This round-by-round account concerns the ribonuclease P protein component from Alphaproteobacteria.

Target sequence: MIQRLKTRRQFLRVAAENRKWAAPGIVLQAAPQPSDDRTGDNGPRYGLTVSKRVGNAVTRNRARRRLRAVAEEILPTIASTEYDYVLIGRKGTPSRDFSALRKDLKTGLEKLGALRELNNDNDAPDRAH

Starting binder, a nanobody, numbered straight along its chain: QVQLVESGGGLVQAGGSLRLSCAASGFKTRRRITHWYRQAPGKEREWVAAILQRDGYTHYADSVKGRFTISRDNAKNTVYLQMNSLKPEDTAVYYCNVLEFKSRYLGDEYWGQGTQVTVSS

Here is the predicted structure of the unmutated complex.
């Protein structure tokens, strides 16, 4: 289960790392998890930020739902477990094609060097073909 | 040439079970993630579950935890979605999706054609 950032301090710490990448539908921030506040085997944590610049309350709630959906899909399997992440909504977040939002997050993880490392496969290649 | 073939969809009463299969061919490594997505009429495609092919790590959407199980059979190069305690809101076209990994970047992404699941009340 992927955990959420809950406190203002956690959000500020991630922002202070100044490690971010901006896409049309998502700005992604990342920071290493603190040594005294690690999730261990629980994986990465994430937070969502959607400011009033994105729109009214209905629009912001739609943006949050879409960002949550993409984060819950992608972060547990693709993102490095050593980091905390913040996904920041943009004016385009509520209406951007959802597959484009997925690409925004995946690209951000690549650009920030935050892809999950897979151990070398000591087994034979996939023999199904 | 990579191919994904989904099967196992159909009509079932609420509370029933179905098992979906995604048979994959043409992949050269187990460095890949297999997902199931679903899309109901008029709604956006929704992610359901994922499995990392190499080590078998699984992850589920909250709406299906405890009811659905994703699994793999590497010898048959097939991923399964066992769906139990089905509800009418599970009615959708279910899609298999595979994303490849490269060393420091993501590789190609592949989609199946979808299989219809209909849950009657």
């Amino acid at each position: 289960m992927i955990q959420r950032l809950k406190t203002r301090r956690q959000f500020l710490r991630v922002a202070a790392e100044n490690r971010k990448w901006a896409a049309p539908g998502i700005v992604l921030q990342a920071a290493p998890q603190p040594s005294d506040d690690r999730t261990g085997d629980n994986g990465p944590r994430y937070g969502l930020t959607v400011s009033k610049r994105v729109g009214n309350a209905v629009t912001r709630n739609r943006a949050r739902r879409r960002l949550r959906a993409v984060a819950e899909e992608i972060l547990p399997t693709i993102a490095s477990t050593e980091y905390d992440y913040v996904l920041i909504g943009r004016k385009g977040t509520p209406s951007r094609d959802f597959s484009a939002l997925r690409k925004d997050l995946k690209t951000g993880l690549e650009k920030l060097g935050a892809l999950r490392e897979l151990n070398n496969d000591n087994d034979a290649p996939d023999r199904a073909h | 040439q990579v191919q994904l073939v989904e099967s196992g969809g159909g009509l079932v009463q609420a509370g029933g079970s179905l098992r979906l299969s995604c048979a994959a061919s043409g992949f050269k490594t187990r460095r890949r993630i297999t997902h199931w997505y679903r899309q109901a009429p008029g709604k956006e495609r929704e992610w359901v579950a994922a499995i990392l092919q190499r080590d078998g790590y699984t992850h589920y959407a909250d709406s299906v935890k405890g009811r659905f199980t994703i699994s793999r059979d590497n010898a048959k190069n097939t991923v399964y979605l066992q769906m139990n305690s089905l509800k009418p809101e599970d009615t959708a076209v279910y899609y298999c999706n595979v994303l490849e990994f490269k060393s420091r970047y993501l590789g190609d992404e592949y989609w199946g054609q979808g299989t219809q699941v209909t849950v009657s009340s």

Structures and changes in binding alike are computed estimates, not measurements.

## Round 1: R31S and L106N

Tell me if R31S in CDR1 together with L106N in CDR3 compromises binding.

Yes, binding is predicted to be badly compromised, and the baseline stays. In the baseline, the binder's Leu106 packs against the target's Ile78, Lys106, Glu110 and Leu115, and its backbone hydrogen-bonds to Glu110. Binder Arg31 only grazes target Leu118. The variant has no dependable modelled placement, so its contacts cannot be read. Polar Asn probably suits nonpolar Ile78 and Leu115 poorly, but the two mutations are not separated.

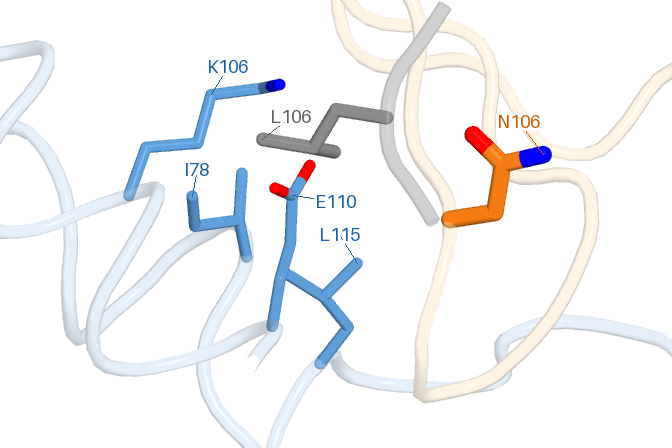
Close-up of L106N, with the old side chain in gray, the new one in orange and target residues Ile78, Lys106, Glu110 and Leu115 in blue. The close-ups each come from a single predicted structure, whose polar contacts are dashed; only those that persist from model to model count as bonds in the text.

## Round 2: F27Y and Y105F

Would one anticipate the variant with F27Y in CDR1 and Y105F in CDR3 to bind the target less well than the baseline?

No, comparable binding is predicted, and the baseline stays. Residue 27 has no steady target contact before or after. At 105, Tyr and Phe both pack on target Glu110, so the lost hydroxyl seems to matter little. Nearby, binder Phe101 gains target Leu115 while binder Leu106 loses Ile78.

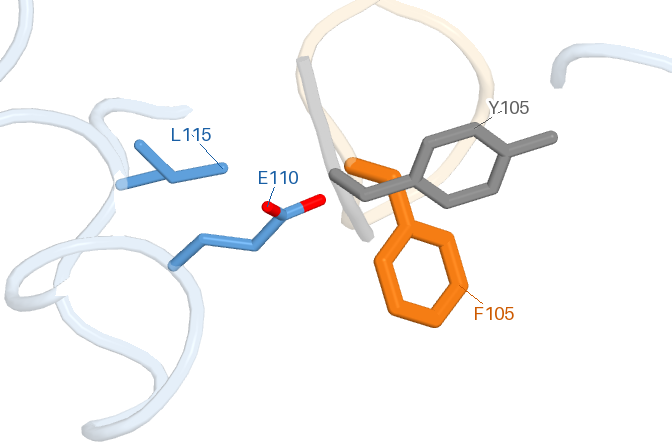
Close-up of Y105F beside target residues Glu110 and Leu115.

## Round 3: I33L and L106M

Rank the pair I33L (CDR1) and L106M (CDR3) against the baseline: which is predicted to bind the target more strongly?

The baseline, by a wide margin, so it stays. Its Ile33 packs on target Thr77 and Ile78, and its Leu106 holds the contacts described in round 1. The variant loses any reliable pose. Both replacements are nonpolar, so polarity cannot be the explanation; the contacts don't reveal one, or which mutation is responsible.

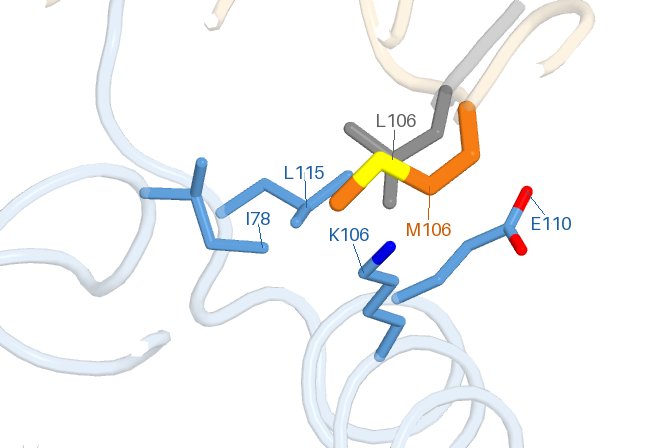
Close-up of L106M with target residues Ile78, Lys106, Glu110 and Leu115.

## Round 4: R31V and I33R

Would you expect R31V and I33R, both in CDR1, to destabilise the binder–target complex?

Yes, the complex is predicted to be strongly destabilised, and the baseline stays. Arg31 merely brushes target Leu118, whereas Ile33 packs on Thr77 and Ile78. With both changed, the model finds no trustworthy binding arrangement. A charged Arg at 33 is probably a poor match for nonpolar Ile78, though R31V may contribute.

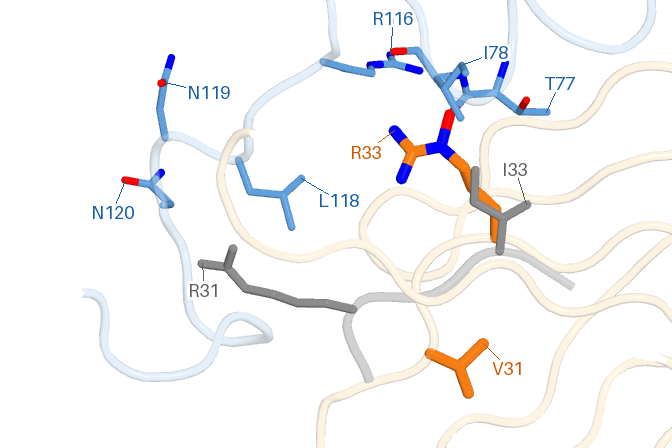
Close-up of I33R and R31V, with target residues Thr77, Ile78, Arg116, Leu118, Asn119 and Asn120.

## Round 5: A50N and L106E

Does combining A50N in CDR2 with L106E in CDR3 reduce the binder's affinity for the target?

Yes, predicted affinity falls sharply, and the baseline stays. Ala50 has only a glancing contact with target Thr77, while Leu106 is well packed. The variant's placement is too uncertain to interpret. Glu106 would bring a negative charge towards target Glu110, also negative, which is a plausible cause, but A50N is not ruled out.

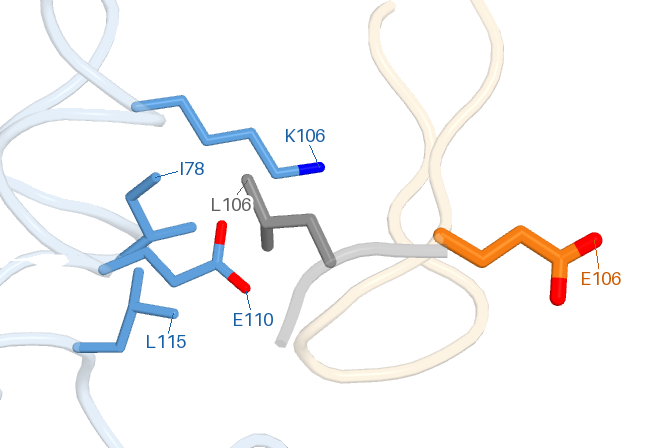
Close-up of L106E with target residues Ile78, Lys106, Glu110 and Leu115.

## Round 6: K28T and F101E

Would you kindly tell me whether the variant with K28T in CDR1 and F101E in CDR3 is a gain or a loss for binding, in your view?

Seemingly a gain: binding is predicted to improve, and both mutations carry forward into a new baseline. Phe101 packs on target Ile78 and Leu118; Glu101 keeps only Leu118. Thr28 gains a backbone-to-backbone hydrogen bond with Asp126, where Lys28 only skimmed the target. Elsewhere, binder Tyr57 bonds to the backbone of Met1 but stops packing on Thr77, Leu52 loses Arg116 and Leu99 loses Ile78. Binder Arg31 forms a salt bridge with target Asp123, and this pairing of opposite charges may help offset the losses.

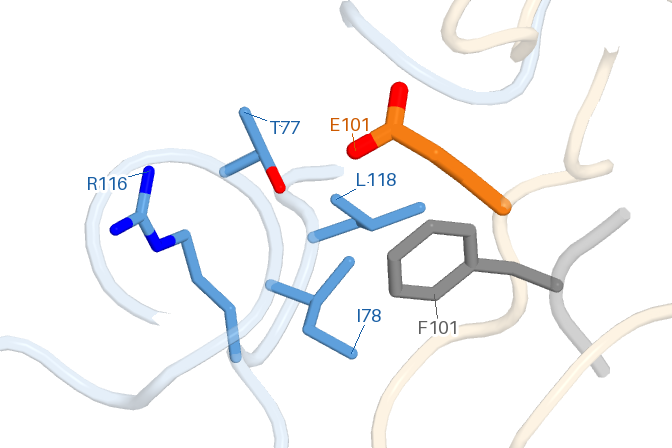
Close-up of F101E with target residues Thr77, Ile78, Arg116 and Leu118.

## Round 7: R30S and L106H

Tell me if R30S in CDR1 plus L106H in CDR3 compromises binding.

Yes, the prediction is a severe loss, and the baseline stays. Arg30 packs on target Asp126 and forms a salt bridge with it; Leu106 packs on Lys106, Glu110 and Leu115. No confident arrangement survives in the variant. Uncharged Ser cannot replace the salt bridge, which may matter, but L106H could equally be to blame.

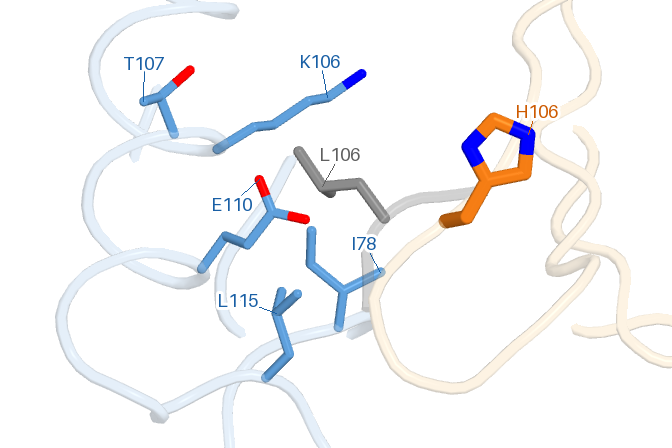
Close-up of L106H, laid onto the earlier design's pose, with target residues Ile78, Lys106, Thr107, Glu110 and Leu115.

## Round 8: H35K and L106E

Would one anticipate the variant with H35K in CDR1 and L106E in CDR3 to bind the target less well than the baseline?

Yes, far weaker binding is predicted, and the baseline stays. His35 scarcely meets target Glu73, while Leu106 has its usual packing. Again the modelled pose dissolves. L106E has now failed beside two different partners, which makes a clash of like charges with Glu110 more plausible, without isolating it.

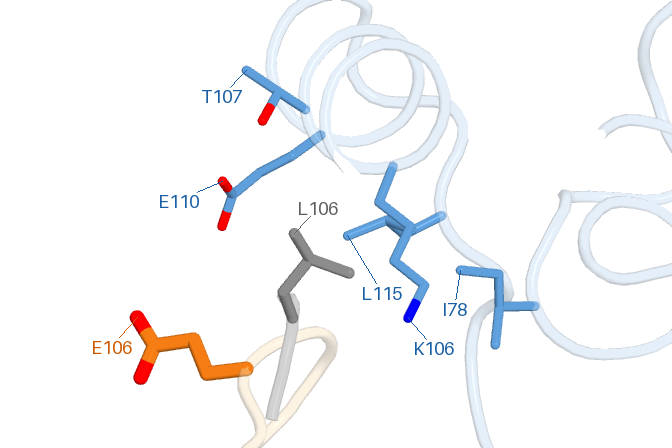
Close-up of L106E, laid onto the earlier design's pose, with target residues Ile78, Lys106, Thr107, Glu110 and Leu115.

## Round 9: E101M and L106F

Rank the pair E101M and L106F, both in CDR3, against the baseline: which is predicted to bind the target more strongly?

The baseline, plainly, so it stays. Yet Phe106 packs on target Ile78, Lys106, Glu110 and Leu115, more than Leu106 does here, and its backbone bonds to Glu110. Met101 swaps Leu118 for Leu115. The pose shifts, and salt bridges from binder Arg32 to Asp126 and binder Glu44 to Arg62 disappear, as does Arg31's packing on Asp123. Losing those charge pairings may outweigh the added packing.

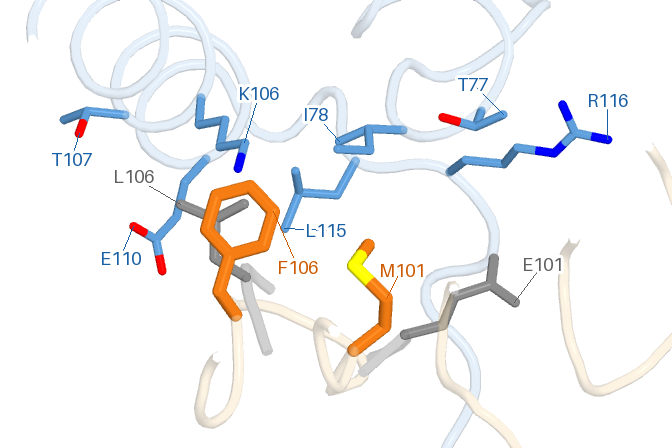
Close-up of L106F and E101M with target residues Thr77, Ile78, Lys106, Thr107, Glu110, Leu115 and Arg116.

## Round 10: L52I and Y105R

Would you expect L52I in CDR2 and Y105R in CDR3 to destabilise the binder–target complex?

No, the complex is predicted to be more stable, and both mutations join the baseline. Residue 52 packs on target Thr77 either way, and residue 105 lightly touches Glu110 and Leu115 either way. The contacts therefore don't explain the gain. Positive Arg105 near negative Glu110 is a reasonable guess, but L52I may share the credit.

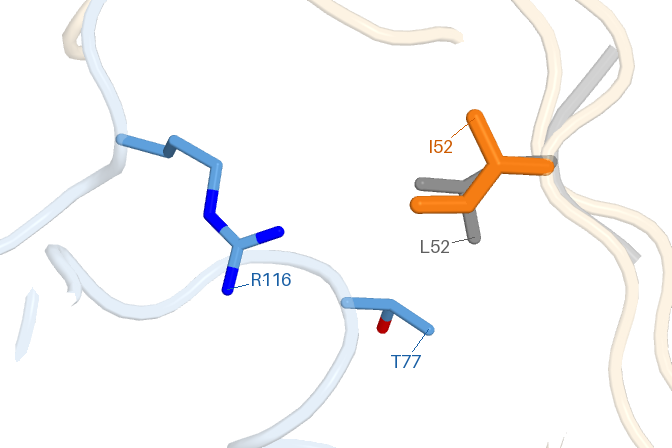
Close-up of L52I with target residues Thr77 and Arg116.

## Round 11: T28V and R104S

Does the pair T28V (CDR1) and R104S (CDR3) reduce the binder's affinity for the target?

No, predicted affinity holds steady, and the baseline stays. Arg104 packs on target Glu117 and shares a backbone-to-backbone hydrogen bond with Arg116; Ser104 leaves only faint contacts. Meanwhile Val28 gains a backbone bond with Asp126, and binder Arg30 gains one with Ala124. These gains may balance the loss.

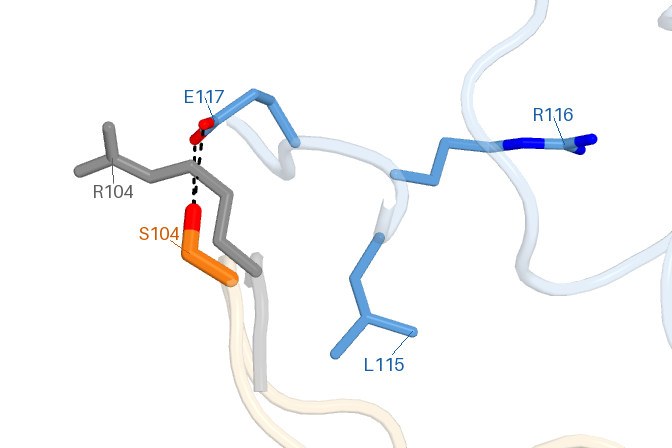
Close-up of R104S with target residues Leu115, Arg116 and Glu117.

## Round 12: E101I and K102L

Would you kindly tell me whether the variant with E101I and K102L, both in CDR3, is a gain or a loss for binding, in your view?

Seemingly a gain: stronger binding is predicted, and both mutations carry forward. Glu101 packs only on target Leu118, while Ile101 packs on Ile78, Leu115 and Leu118, a nonpolar side chain among nonpolar partners, which probably helps. Lys102 lies lightly near Arg116 and Leu118; Leu102 has no steady contact. The pose shifts too: binder Ile33 regains Ile78 and Ile52 reaches Leu118, while Ser103 loses its contacts with Leu118. K102L's share is unknown.

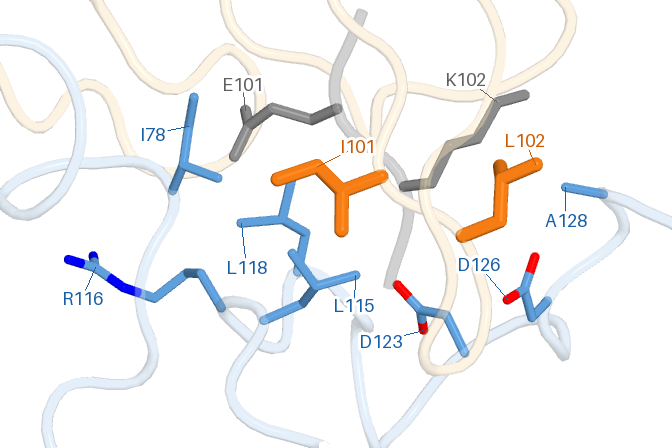
Close-up of E101I and K102L with target residues Ile78, Leu115, Arg116, Leu118, Asp123, Asp126 and Ala128.

## Round 13: R31Y and L106F

Tell me if R31Y in CDR1 along with L106F in CDR3 compromises binding.

Yes, predicted binding drops drastically, and the baseline stays. The contacts alone would not suggest it. Tyr31 trades target Leu118 for Asn119, Asn120 and Asp121, with a hydrogen bond to Asn120's backbone, and Phe106 adds Ile78 while keeping the backbone bond to Glu110. However, binder Ile101 loses Leu115 and Leu118, so the bulkier aromatic rings may disturb its nonpolar packing.

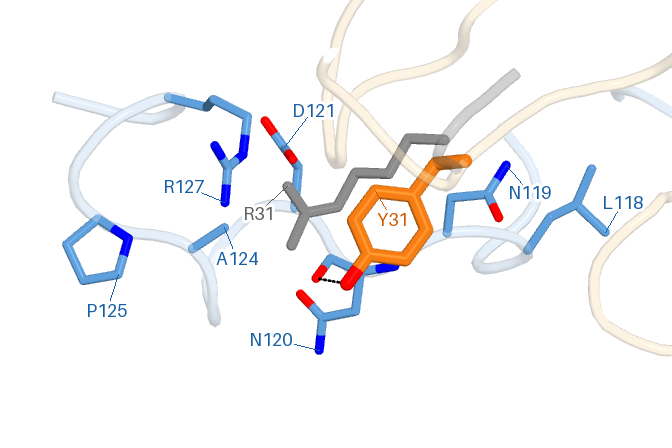
Close-up of R31Y with target residues Leu118, Asn119, Asn120, Asp121, Ala124, Pro125 and Arg127.

## Round 14: I52L and L106I

Would one anticipate the variant with I52L in CDR2 and L106I in CDR3 to bind the target less well than the baseline?

Yes, much weaker binding is predicted, and the baseline stays. Leu52 keeps target Thr77 and Leu118 and adds Arg116. Ile106 still packs on Lys106 and Leu115, but loses its packing on Glu110 and the backbone bond there; binder Ile101 also loses Leu115. Those losses may contribute, though the mutations came together.

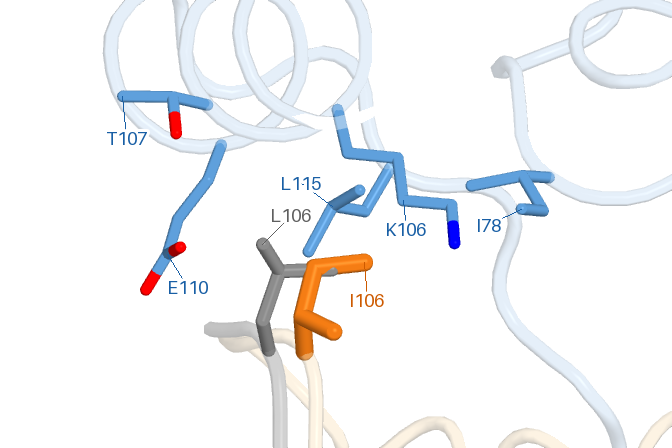
Close-up of L106I with target residues Ile78, Lys106, Thr107, Glu110 and Leu115.

## Round 15: T28R and S103D

Rank the pair T28R (CDR1) and S103D (CDR3) against the baseline: which is predicted to bind the target more strongly?

Neither; they look equivalent, and the baseline stays. Ser103 packs on target Asp126 and hydrogen-bonds to it, while Asp103 has no steady contact, as expected when two negative charges meet. Arg28 only brushes Ala124, Pro125 and Asp126, where Thr28 has no steady contact.

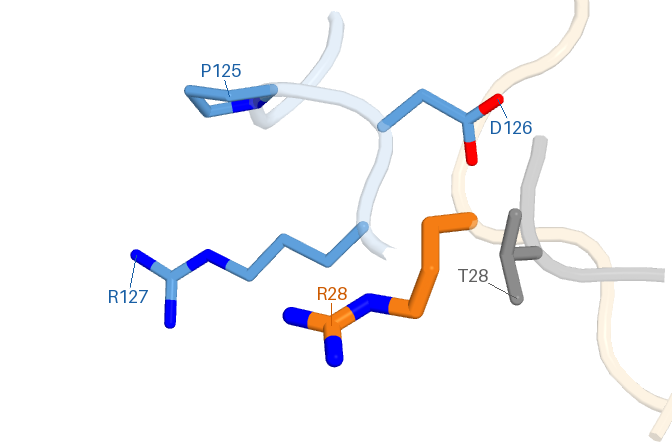
Close-up of T28R with target residues Pro125, Asp126 and Arg127.

## Round 16: Y57F and S103V

Would you expect Y57F in CDR2 and S103V in CDR3 to destabilise the binder–target complex?

No, predicted stability stays about the same, and the baseline stays. Tyr57 and Phe57 both pack on target Pro76 and Thr77, so the ring seems sufficient without its hydroxyl. Val103 gives up Ser103's hydrogen bond to Asp126, again with no evident penalty.

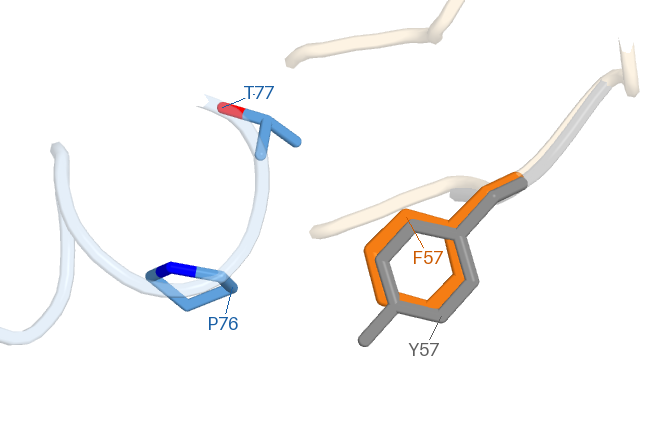
Close-up of Y57F with target residues Pro76 and Thr77.

## Which design comes out best?

The baseline set in round 12 does, with binding predicted to be far stronger than the start's. It carries K28T, L52I, F101I, K102L and Y105R.

Final binder sequence: QVQLVESGGGLVQAGGSLRLSCAASGFTTRRRITHWYRQAPGKEREWVAAIIQRDGYTHYADSVKGRFTISRDNAKNTVYLQMNSLKPEDTAVYYCNVLEILSRRLGDEYWGQGTQVTVSS

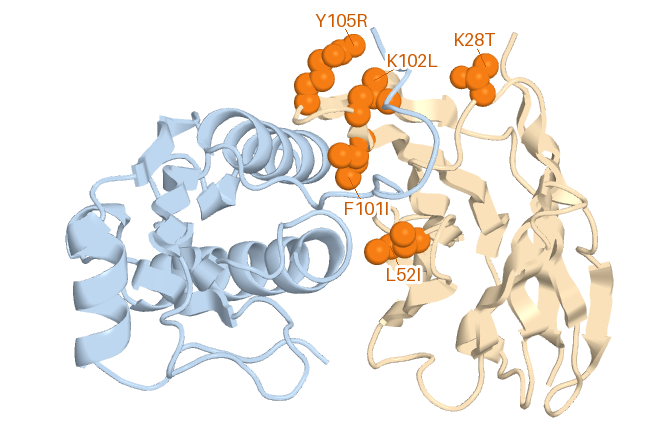
The whole final complex, with the target in pale blue, the binder in pale orange and the side chains that differ from the start as orange spheres.

## What does this target want from a binder?

The predictions favor a nonpolar CDR3 core against target Ile78, Leu115 and Leu118. Leu106 is its most consistent feature: Asn, Met, Glu, His, Phe and Ile all appear in losing pairs, so even nonpolar substitutes look risky, although none was tested alone. At 101, Ile looks best; Glu also accompanied a gain, so nonpolarity is not the whole story.

Ile33 and Ile52 add nonpolar contacts around Thr77, with Ile33 also reaching Ile78 and Ile52 reaching Leu118. Leu or Arg at 33, and Leu at 52, appear only in losing pairs. An aromatic ring at 57 suits Pro76 and Thr77. Arg105 sits well by acidic Glu110, and Arg30 and Arg31 are best left alone, since their replacements all accompanied large losses. Glu109's salt bridge with target Lys106 and Tyr37's hydrogen bond to Glu73 are present in the final model but untested.

Positions 28, 103 and 104 look tolerant. The main things to avoid are polar or charged side chains at 106, and assuming that more contacts mean better predicted binding: round 13 argues otherwise.